Biochemist: The target is the glutaredoxin-like domain (DUF836) from Moraxella cuniculi.

Target sequence: MSTILSPSTRLILAQLNTNKHLLSHAHPDGTQIIAEILACFTTTHAAKTWYLLGTDGCHLCQIATQTVNQALSIITNPPTLATLDLSDSSDLLLVDMLGSSIPILIANNRLLCYPFGLMDITQIINP

Starting minibinder: SEELFRRVLRRFKENPGDGREKVRSELLAEGFSEDEVDEALDEARDELWREHSPEAREKLRRALQ

Co-folded model of the target and the binder:
Amino acid sequence: MSTILSPSTRLILAQLNTNKHLLSHAHPDGTQIIAEILACFTTTHAAKTWYLLGTDGCHLCQIATQTVNQALSIITNPPTLATLDLSDSSDLLLVDMLGSSIPILIANNRLLCYPFGLMDITQIINP
Amino acid sequence: SEELFRRVLRRFKENPGDGREKVRSELLAEGFSEDEVDEALDEARDELWREHSPEAREKLRRALQ
Repeated sequence: MSTILSPSTRLILAQLNTNKHLLSHAHPDGTQIIAEILACFTTTHAAKTWYLLGTDGCHLCQIATQTVNQALSIITNPPTLATLDLSDSSDLLLVDMLGSSIPILIANNRLLCYPFGLMDITQIINP
Repeated sequence: SEELFRRVLRRFKENPGDGREKVRSELLAEGFSEDEVDEALDEARDELWREHSPEAREKLRRALQ
């Protein structure tokens, strides 16, 4: 594939503009969608990593980071939280499709669009 | 409704750690329909992004050029 985002992933991500919560629950293609999103970035994968997708100058991203860290503080052997800057995506379509949805938490094969709080995060830990 | 939208938007701005599920649960408990609540949450989320991240929005817009 000469592009990172497959046609099926593009179709599903396009739906996020009108349904921000499409991927906050289990989705049959969720693993593939998240793998394709992450492939747009240079990542060093430690086992058990959650990603917060945002960008510089994003005040909501600071709030989201604090909220995720609070949730992680109650998890035994918590995942690592890593940050990604959407503007660093090697696929510009991803920037266009997700730009109005950041900050986005990518965790446990879920994609949570802000606003999310401790209740939203605990639901993806214990579905 | 415009009133529910403004109420939800104010809640997110004044309580930045409250997320969708907490606000949704409270509004459903007050008797609003799921459709009313979800529309208000989605509209408030979009406005929150527009109001709080002008630098981020400009950076992402430039990346697309």

Structural biologist: All structures here are computed rather than measured, as is every verdict on whether a swap helps, harms or maintains binding.

Biochemist: What happens when binder Arg45 goes to Gln and His52 to Asp?

Structural biologist: Predicted binding is stronger, making this the baseline. In helix 3, Gln45 keeps Arg's hydrogen bond to the backbone of target Tyr114 but loses those to Ser100, Ser101 and Ile102. In the following loop, His52 only rested against target Leu60, whereas Asp52 hydrogen-bonds to its backbone and also touches His59. This candidate alone cannot tell us which swap helps.

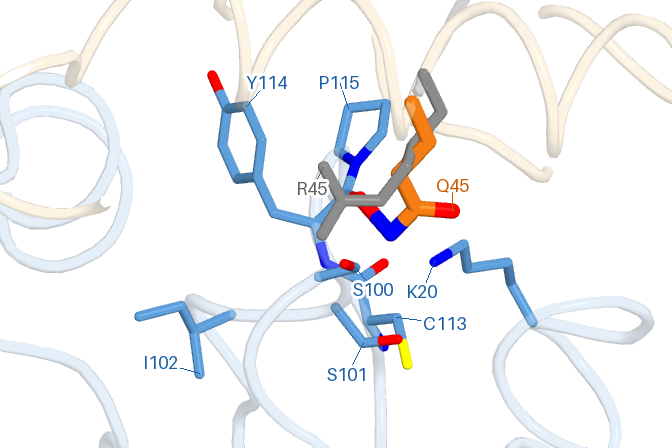
Arg45 to Gln near target Lys20, Ser100 and Tyr114, with the old side chain gray, the new one orange and target residues blue. Only one of the repeated predictions is pictured each time, with dashes for its possible hydrogen bonds; the discussion ignores those that don't recur across predictions.

Biochemist: And Leu48 to Thr with Lys59 to His?

Structural biologist: The calculation disfavors them. The shorter Thr48 loses hold of target Pro115. In helix 4, His59 hydrogen-bonds to target Ser87 but gives up Lys's salt bridges to Asp56 and Asp85, an acidic pair probably better served by a positive charge.

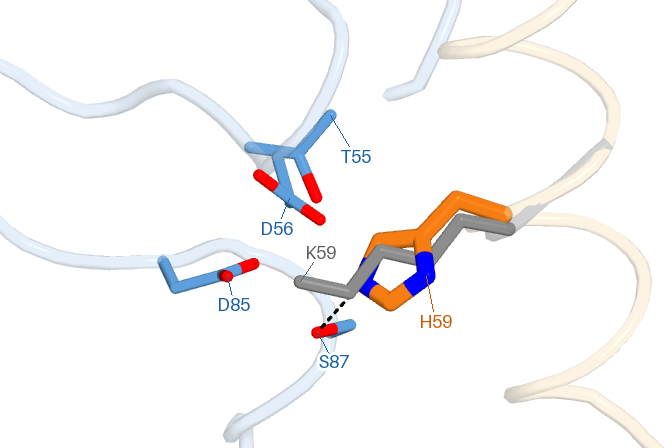
Lys59 to His beside target Thr55, Asp56, Asp85 and Ser87.

Biochemist: What about returning Gln45 to Arg?

Structural biologist: That is expected to enhance affinity, and it becomes the baseline. Arg regains hydrogen bonds to the backbone of target Ser100 and Ile102, plausibly because its long side chain carries several donors. Only Asp52 now differs from the start, so that swap earns the credit for the earlier gain.

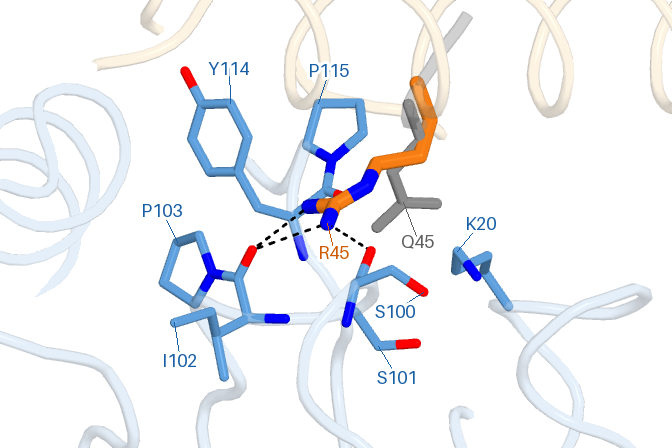
Gln45 to Arg among target Ser100, Ile102, Tyr114 and Pro115.

Biochemist: Leu48 to Tyr and Asp52 to Tyr?

Structural biologist: This candidate is inferior by the score. Tyr48 leans on target Leu60, which Leu only grazed. Tyr52 touches it too, but loses Asp's contact with target Cys58 and its hydrogen bond to the His59 backbone. A small acceptor seems to suit that spot better than a ring.

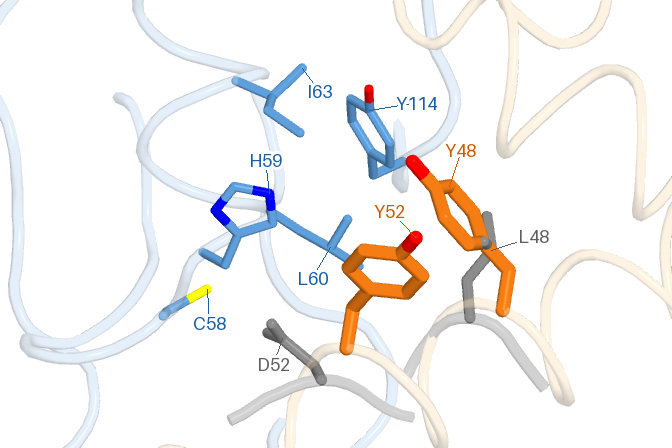
Asp52 to Tyr and Leu48 to Tyr near target Cys58, His59 and Leu60.

Biochemist: How do Arg45 to Lys and Leu48 to Phe fare?

Structural biologist: Predicted binding is much weaker. Phe48 reaches target Leu60, but Lys45 makes none of Arg's hydrogen bonds to the target backbone. Positive charge alone apparently cannot replace the guanidinium group, though Phe may share the blame.

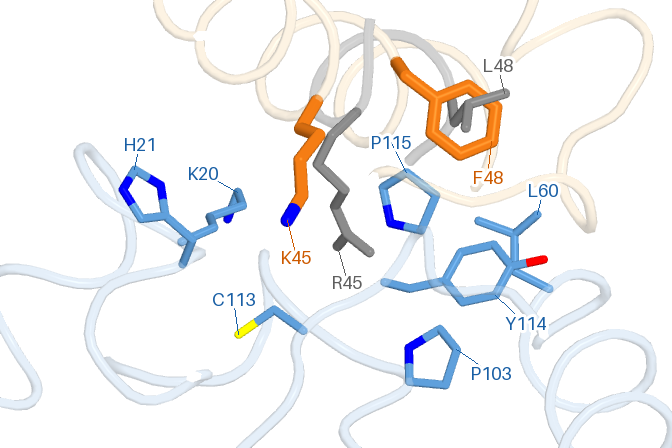
Arg45 to Lys and Leu48 to Phe near target Leu60, Tyr114 and Pro115.

Biochemist: Suppose Asp52 goes to Ile and the binder's Leu60 to Phe.

Structural biologist: The calculation strongly disfavors that. Ile52 touches target Cys58 and Ile102, but its side chain cannot hydrogen-bond to His59. In helix 4, Phe60 keeps Leu's neighbors and adds target Val95 and Ile102, while binder Trp49 and Ala56 lose packing. The ring may be crowding them.

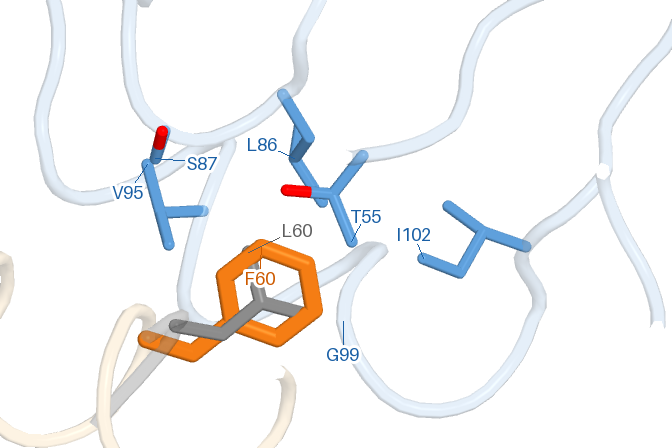
Binder Leu60 to Phe among target Thr55, Leu86, Val95 and Ile102.

Biochemist: Trp49 to Gln, together with Asp52 to Tyr?

Structural biologist: They are far inferior by the score, and no reliable complex emerges. In the baseline, Trp49 in helix 3 covers target Ser100 and Ile102 while Asp52 bonds to the His59 backbone. Losing both holds may be too much.

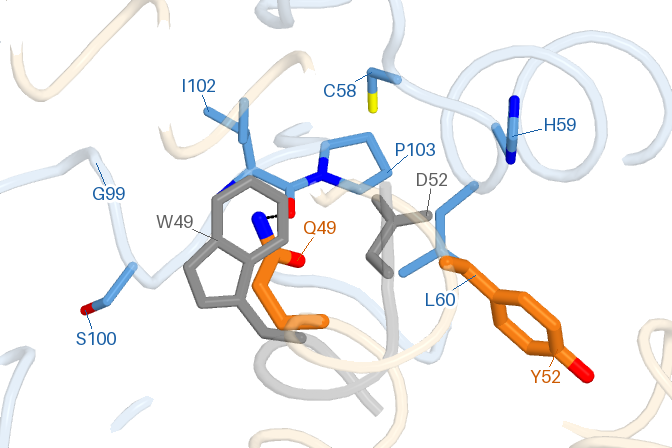
Trp49 to Gln and Asp52 to Tyr, with target Cys58, His59, Ser100 and Ile102.

Biochemist: What of Trp49 to Tyr and binder Leu60 to Tyr?

Structural biologist: Those are expected to reduce affinity sharply. Tyr49 gains hydrogen bonds to the backbone of target Ser101 and Tyr114 but leaves Ile102, and binder Arg45 loses its bond there. Tyr60 retains only target Gly99, abandoning Thr55, Leu86 and Ser87. The new bonds seem not to repay the lost packing.

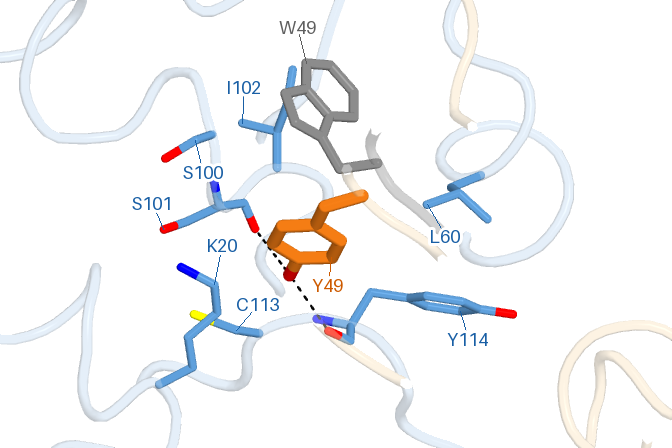
Trp49 to Tyr near target Ser100, Ser101, Ile102 and Tyr114.

Biochemist: And Phe12 to Leu with binder Arg20 to Gln?

Structural biologist: Predicted binding is far weaker, for reasons the contacts don't reveal. Leu12 in helix 1 still meets target Pro115. Gln20 in helix 2 keeps the backbone bonds to target Pro115 and Asp120 and adds a hydrogen bond to His21.

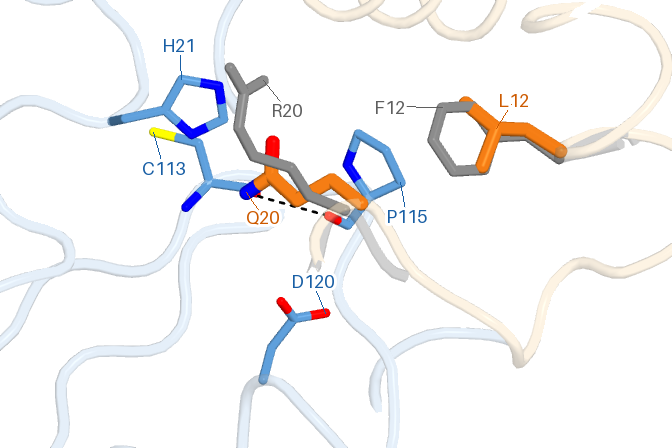
Arg20 to Gln and Phe12 to Leu beside target His21, Pro115 and Asp120.

Biochemist: Trp49 to Asn by itself?

Structural biologist: It is disfavored by the calculation. Asn hydrogen-bonds to the backbone of target Ser100 but gives up the packing on Ser100 and Ile102. As a lone swap, it suggests that the broad indole surface is worth more than that polar contact.

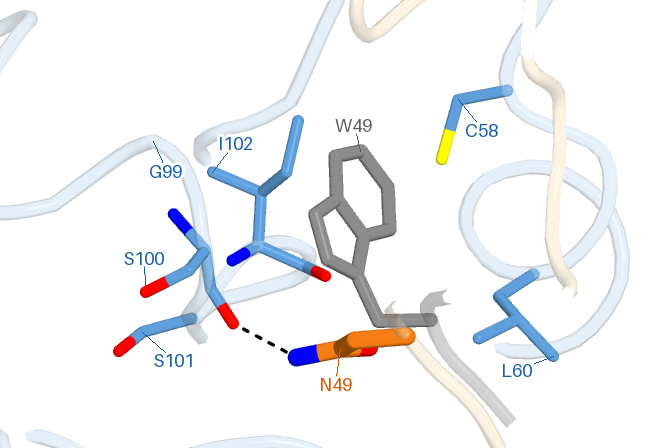
Trp49 to Asn near target Ser100 and Ile102.

Biochemist: What about Ser53 to Asn and Ala63 to Leu?

Structural biologist: The pair is superior by the score and becomes the baseline. In the loop, Asn53 preserves Ser's hydrogen bond to the backbone of target Gly57 and adds contact with His59. In helix 4, Leu63 sits against target Ser87, as Ala did. Binder Lys59 loses its salt bridge to target Asp56, but fuller packing may compensate. Neither swap can be credited separately.

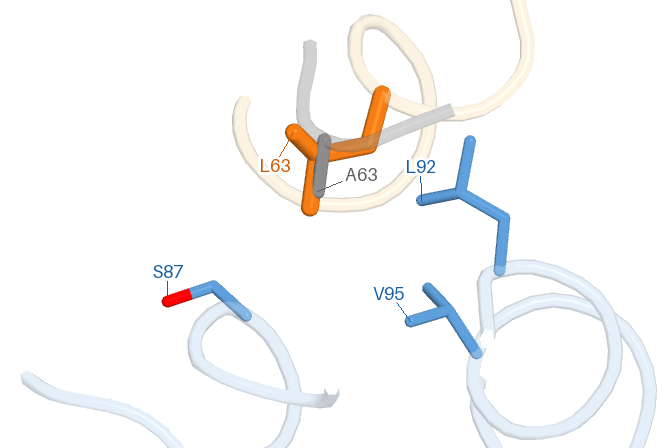
Ala63 to Leu beside target Ser87, Leu92 and Val95.

Biochemist: Pro16 to Leu and Leu48 to Lys?

Structural biologist: The calculation heavily disfavors them and cannot place the binder with confidence. Pro16 lay against target Ile63, and Leu48 against target Leu60. Removing proline may loosen its loop, while Lys puts a charge beside a nonpolar partner.

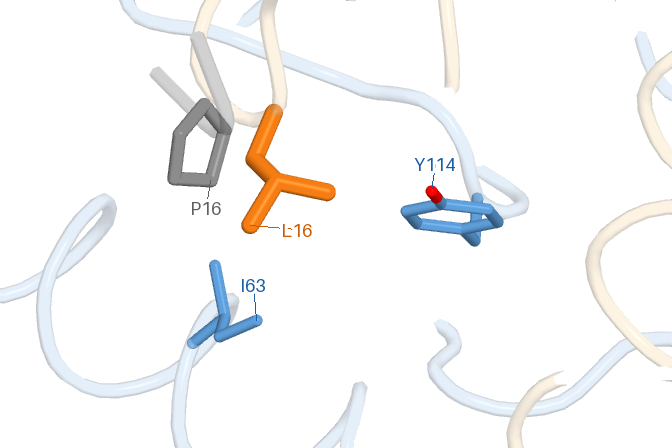
Pro16 to Leu near target Ile63 and Tyr114.

Biochemist: How about Trp49 to Val with Leu64 to Asn?

Structural biologist: Predicted binding is weaker. Val49 only brushes target Ile102, so hydrophobic character without size seems insufficient. Near the binder's C terminus, Asn64 keeps contact with target Asp96 but loses Val95, a more natural partner for Leu.

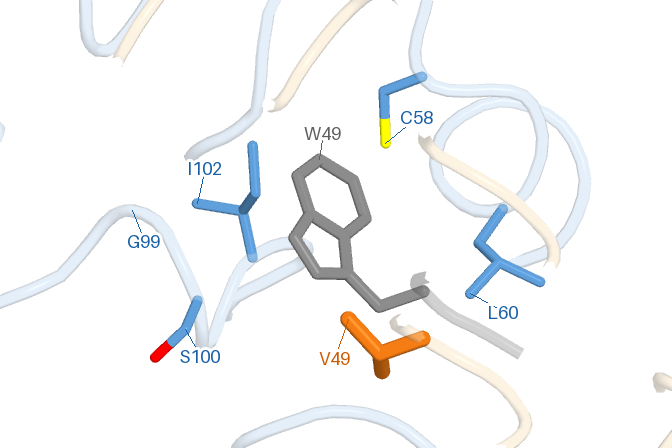
Trp49 to Val near target Leu60, Ser100 and Ile102.

Biochemist: And the binder's Arg20 to Leu and Leu60 to Gln?

Structural biologist: This candidate is greatly inferior by the score, with no dependable binding geometry. A Leu side chain cannot make Arg20's hydrogen bond to target His21, and Gln brings a polar group to where binder Leu60 nestled against target Thr55, Leu86 and Ser87. Either could be responsible.

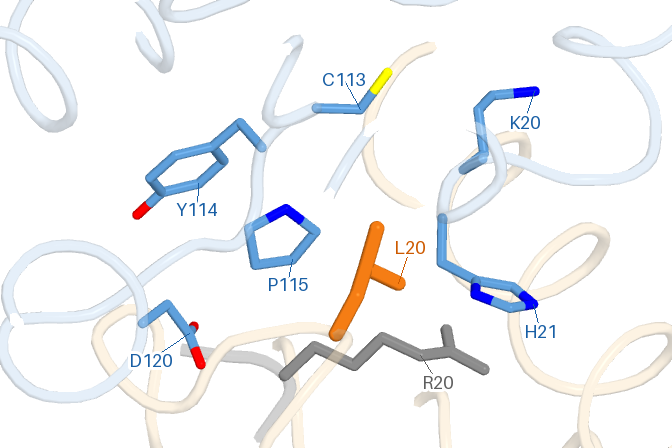
Arg20 to Leu beside target His21, Pro115 and Asp120.

Biochemist: Asp18 to Asn and Gly19 to His?

Structural biologist: A large drop in affinity is expected, and the binder's position becomes uncertain. Asp18 had no consistent partner, while Gly19, in the same loop, skimmed target Pro115, Phe116, Gly117 and Asp120. His may not fit there, or the turn may need glycine's flexibility.

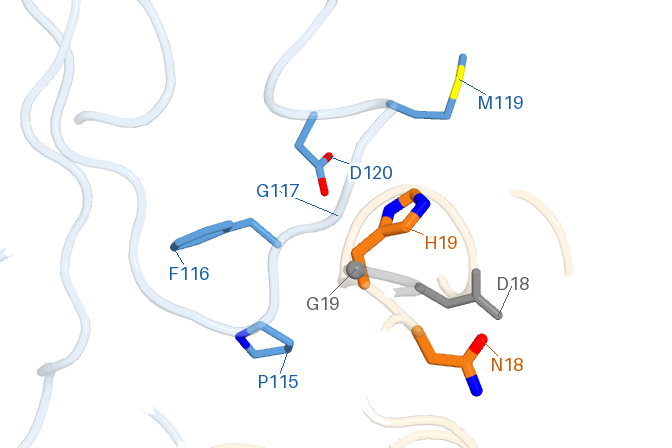
Gly19 to His and Asp18 to Asn near target Pro115, Phe116, Gly117 and Asp120.

Biochemist: What do Glu21 to Leu and Lys59 to Glu do?

Structural biologist: They weaken predicted binding. In helix 2, Leu21 stays against target Met119 and Gln123 and removes a negative charge near Asp120. Glu59, however, loses all of Lys's steady contacts, including the salt bridge to target Asp85. Repulsion there could mask any benefit from Leu21.

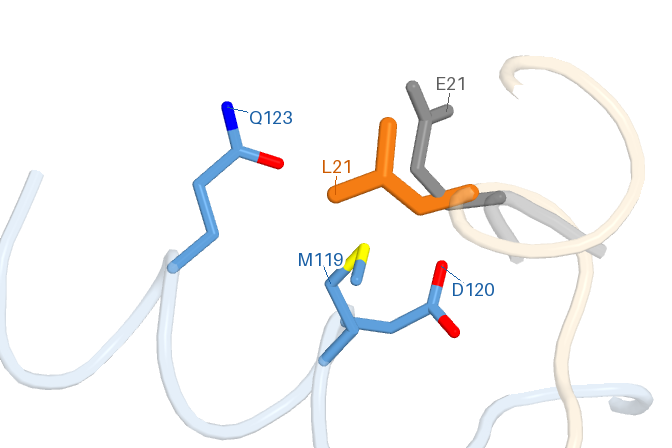
Glu21 to Leu beside target Met119, Asp120 and Gln123.

Biochemist: Which design comes out best overall?

Structural biologist: The one carrying His52 to Asp, Ser53 to Asn and Ala63 to Leu. It is far superior to the start by the score, and its interface is confidently predicted.

Final sequence: SEELFRRVLRRFKENPGDGREKVRSELLAEGFSEDEVDEALDEARDELWREDNPEAREKLRRLLQ

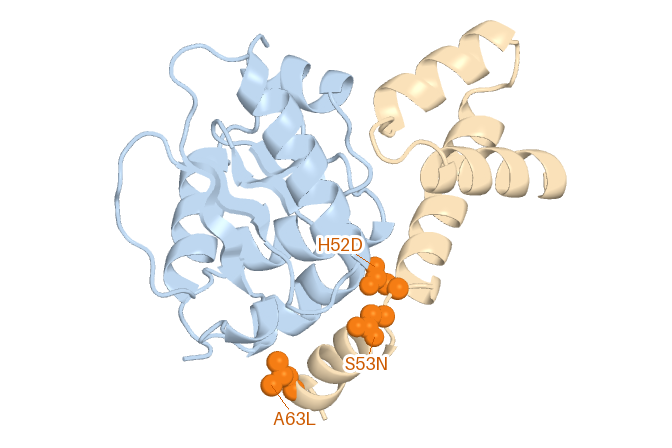
The final complex, with the target pale blue, the binder pale orange and the side chains that differ from the start as orange spheres.

Biochemist: So what does this target want from a binder?

Structural biologist: The predictions favor hydrogen bonds to its exposed backbone, flanked by well-fitted packing. Single-swap comparisons support Arg45 bonding to target Ser100 and Ile102, a broad Trp49 over Ile102, and a compact Asp52 at the backbone of target His59 and Leu60.

The rest is inferred from paired swaps. The predictions favor Asn53 by target Gly57, a positive Lys59 facing Asp85, and leucines at binder positions 48, 60, 63 and 64 against target Leu60, Leu86, Ser87 and Val95, respectively. They also favor keeping binder Phe12, Pro16, Gly19 and Arg20 around target Pro115, Ile63 and His21. They argue against smaller side chains at binder position 49, bulky ones at 19 or 52, an acid at 59, and aromatic or polar replacements at 48 and 60.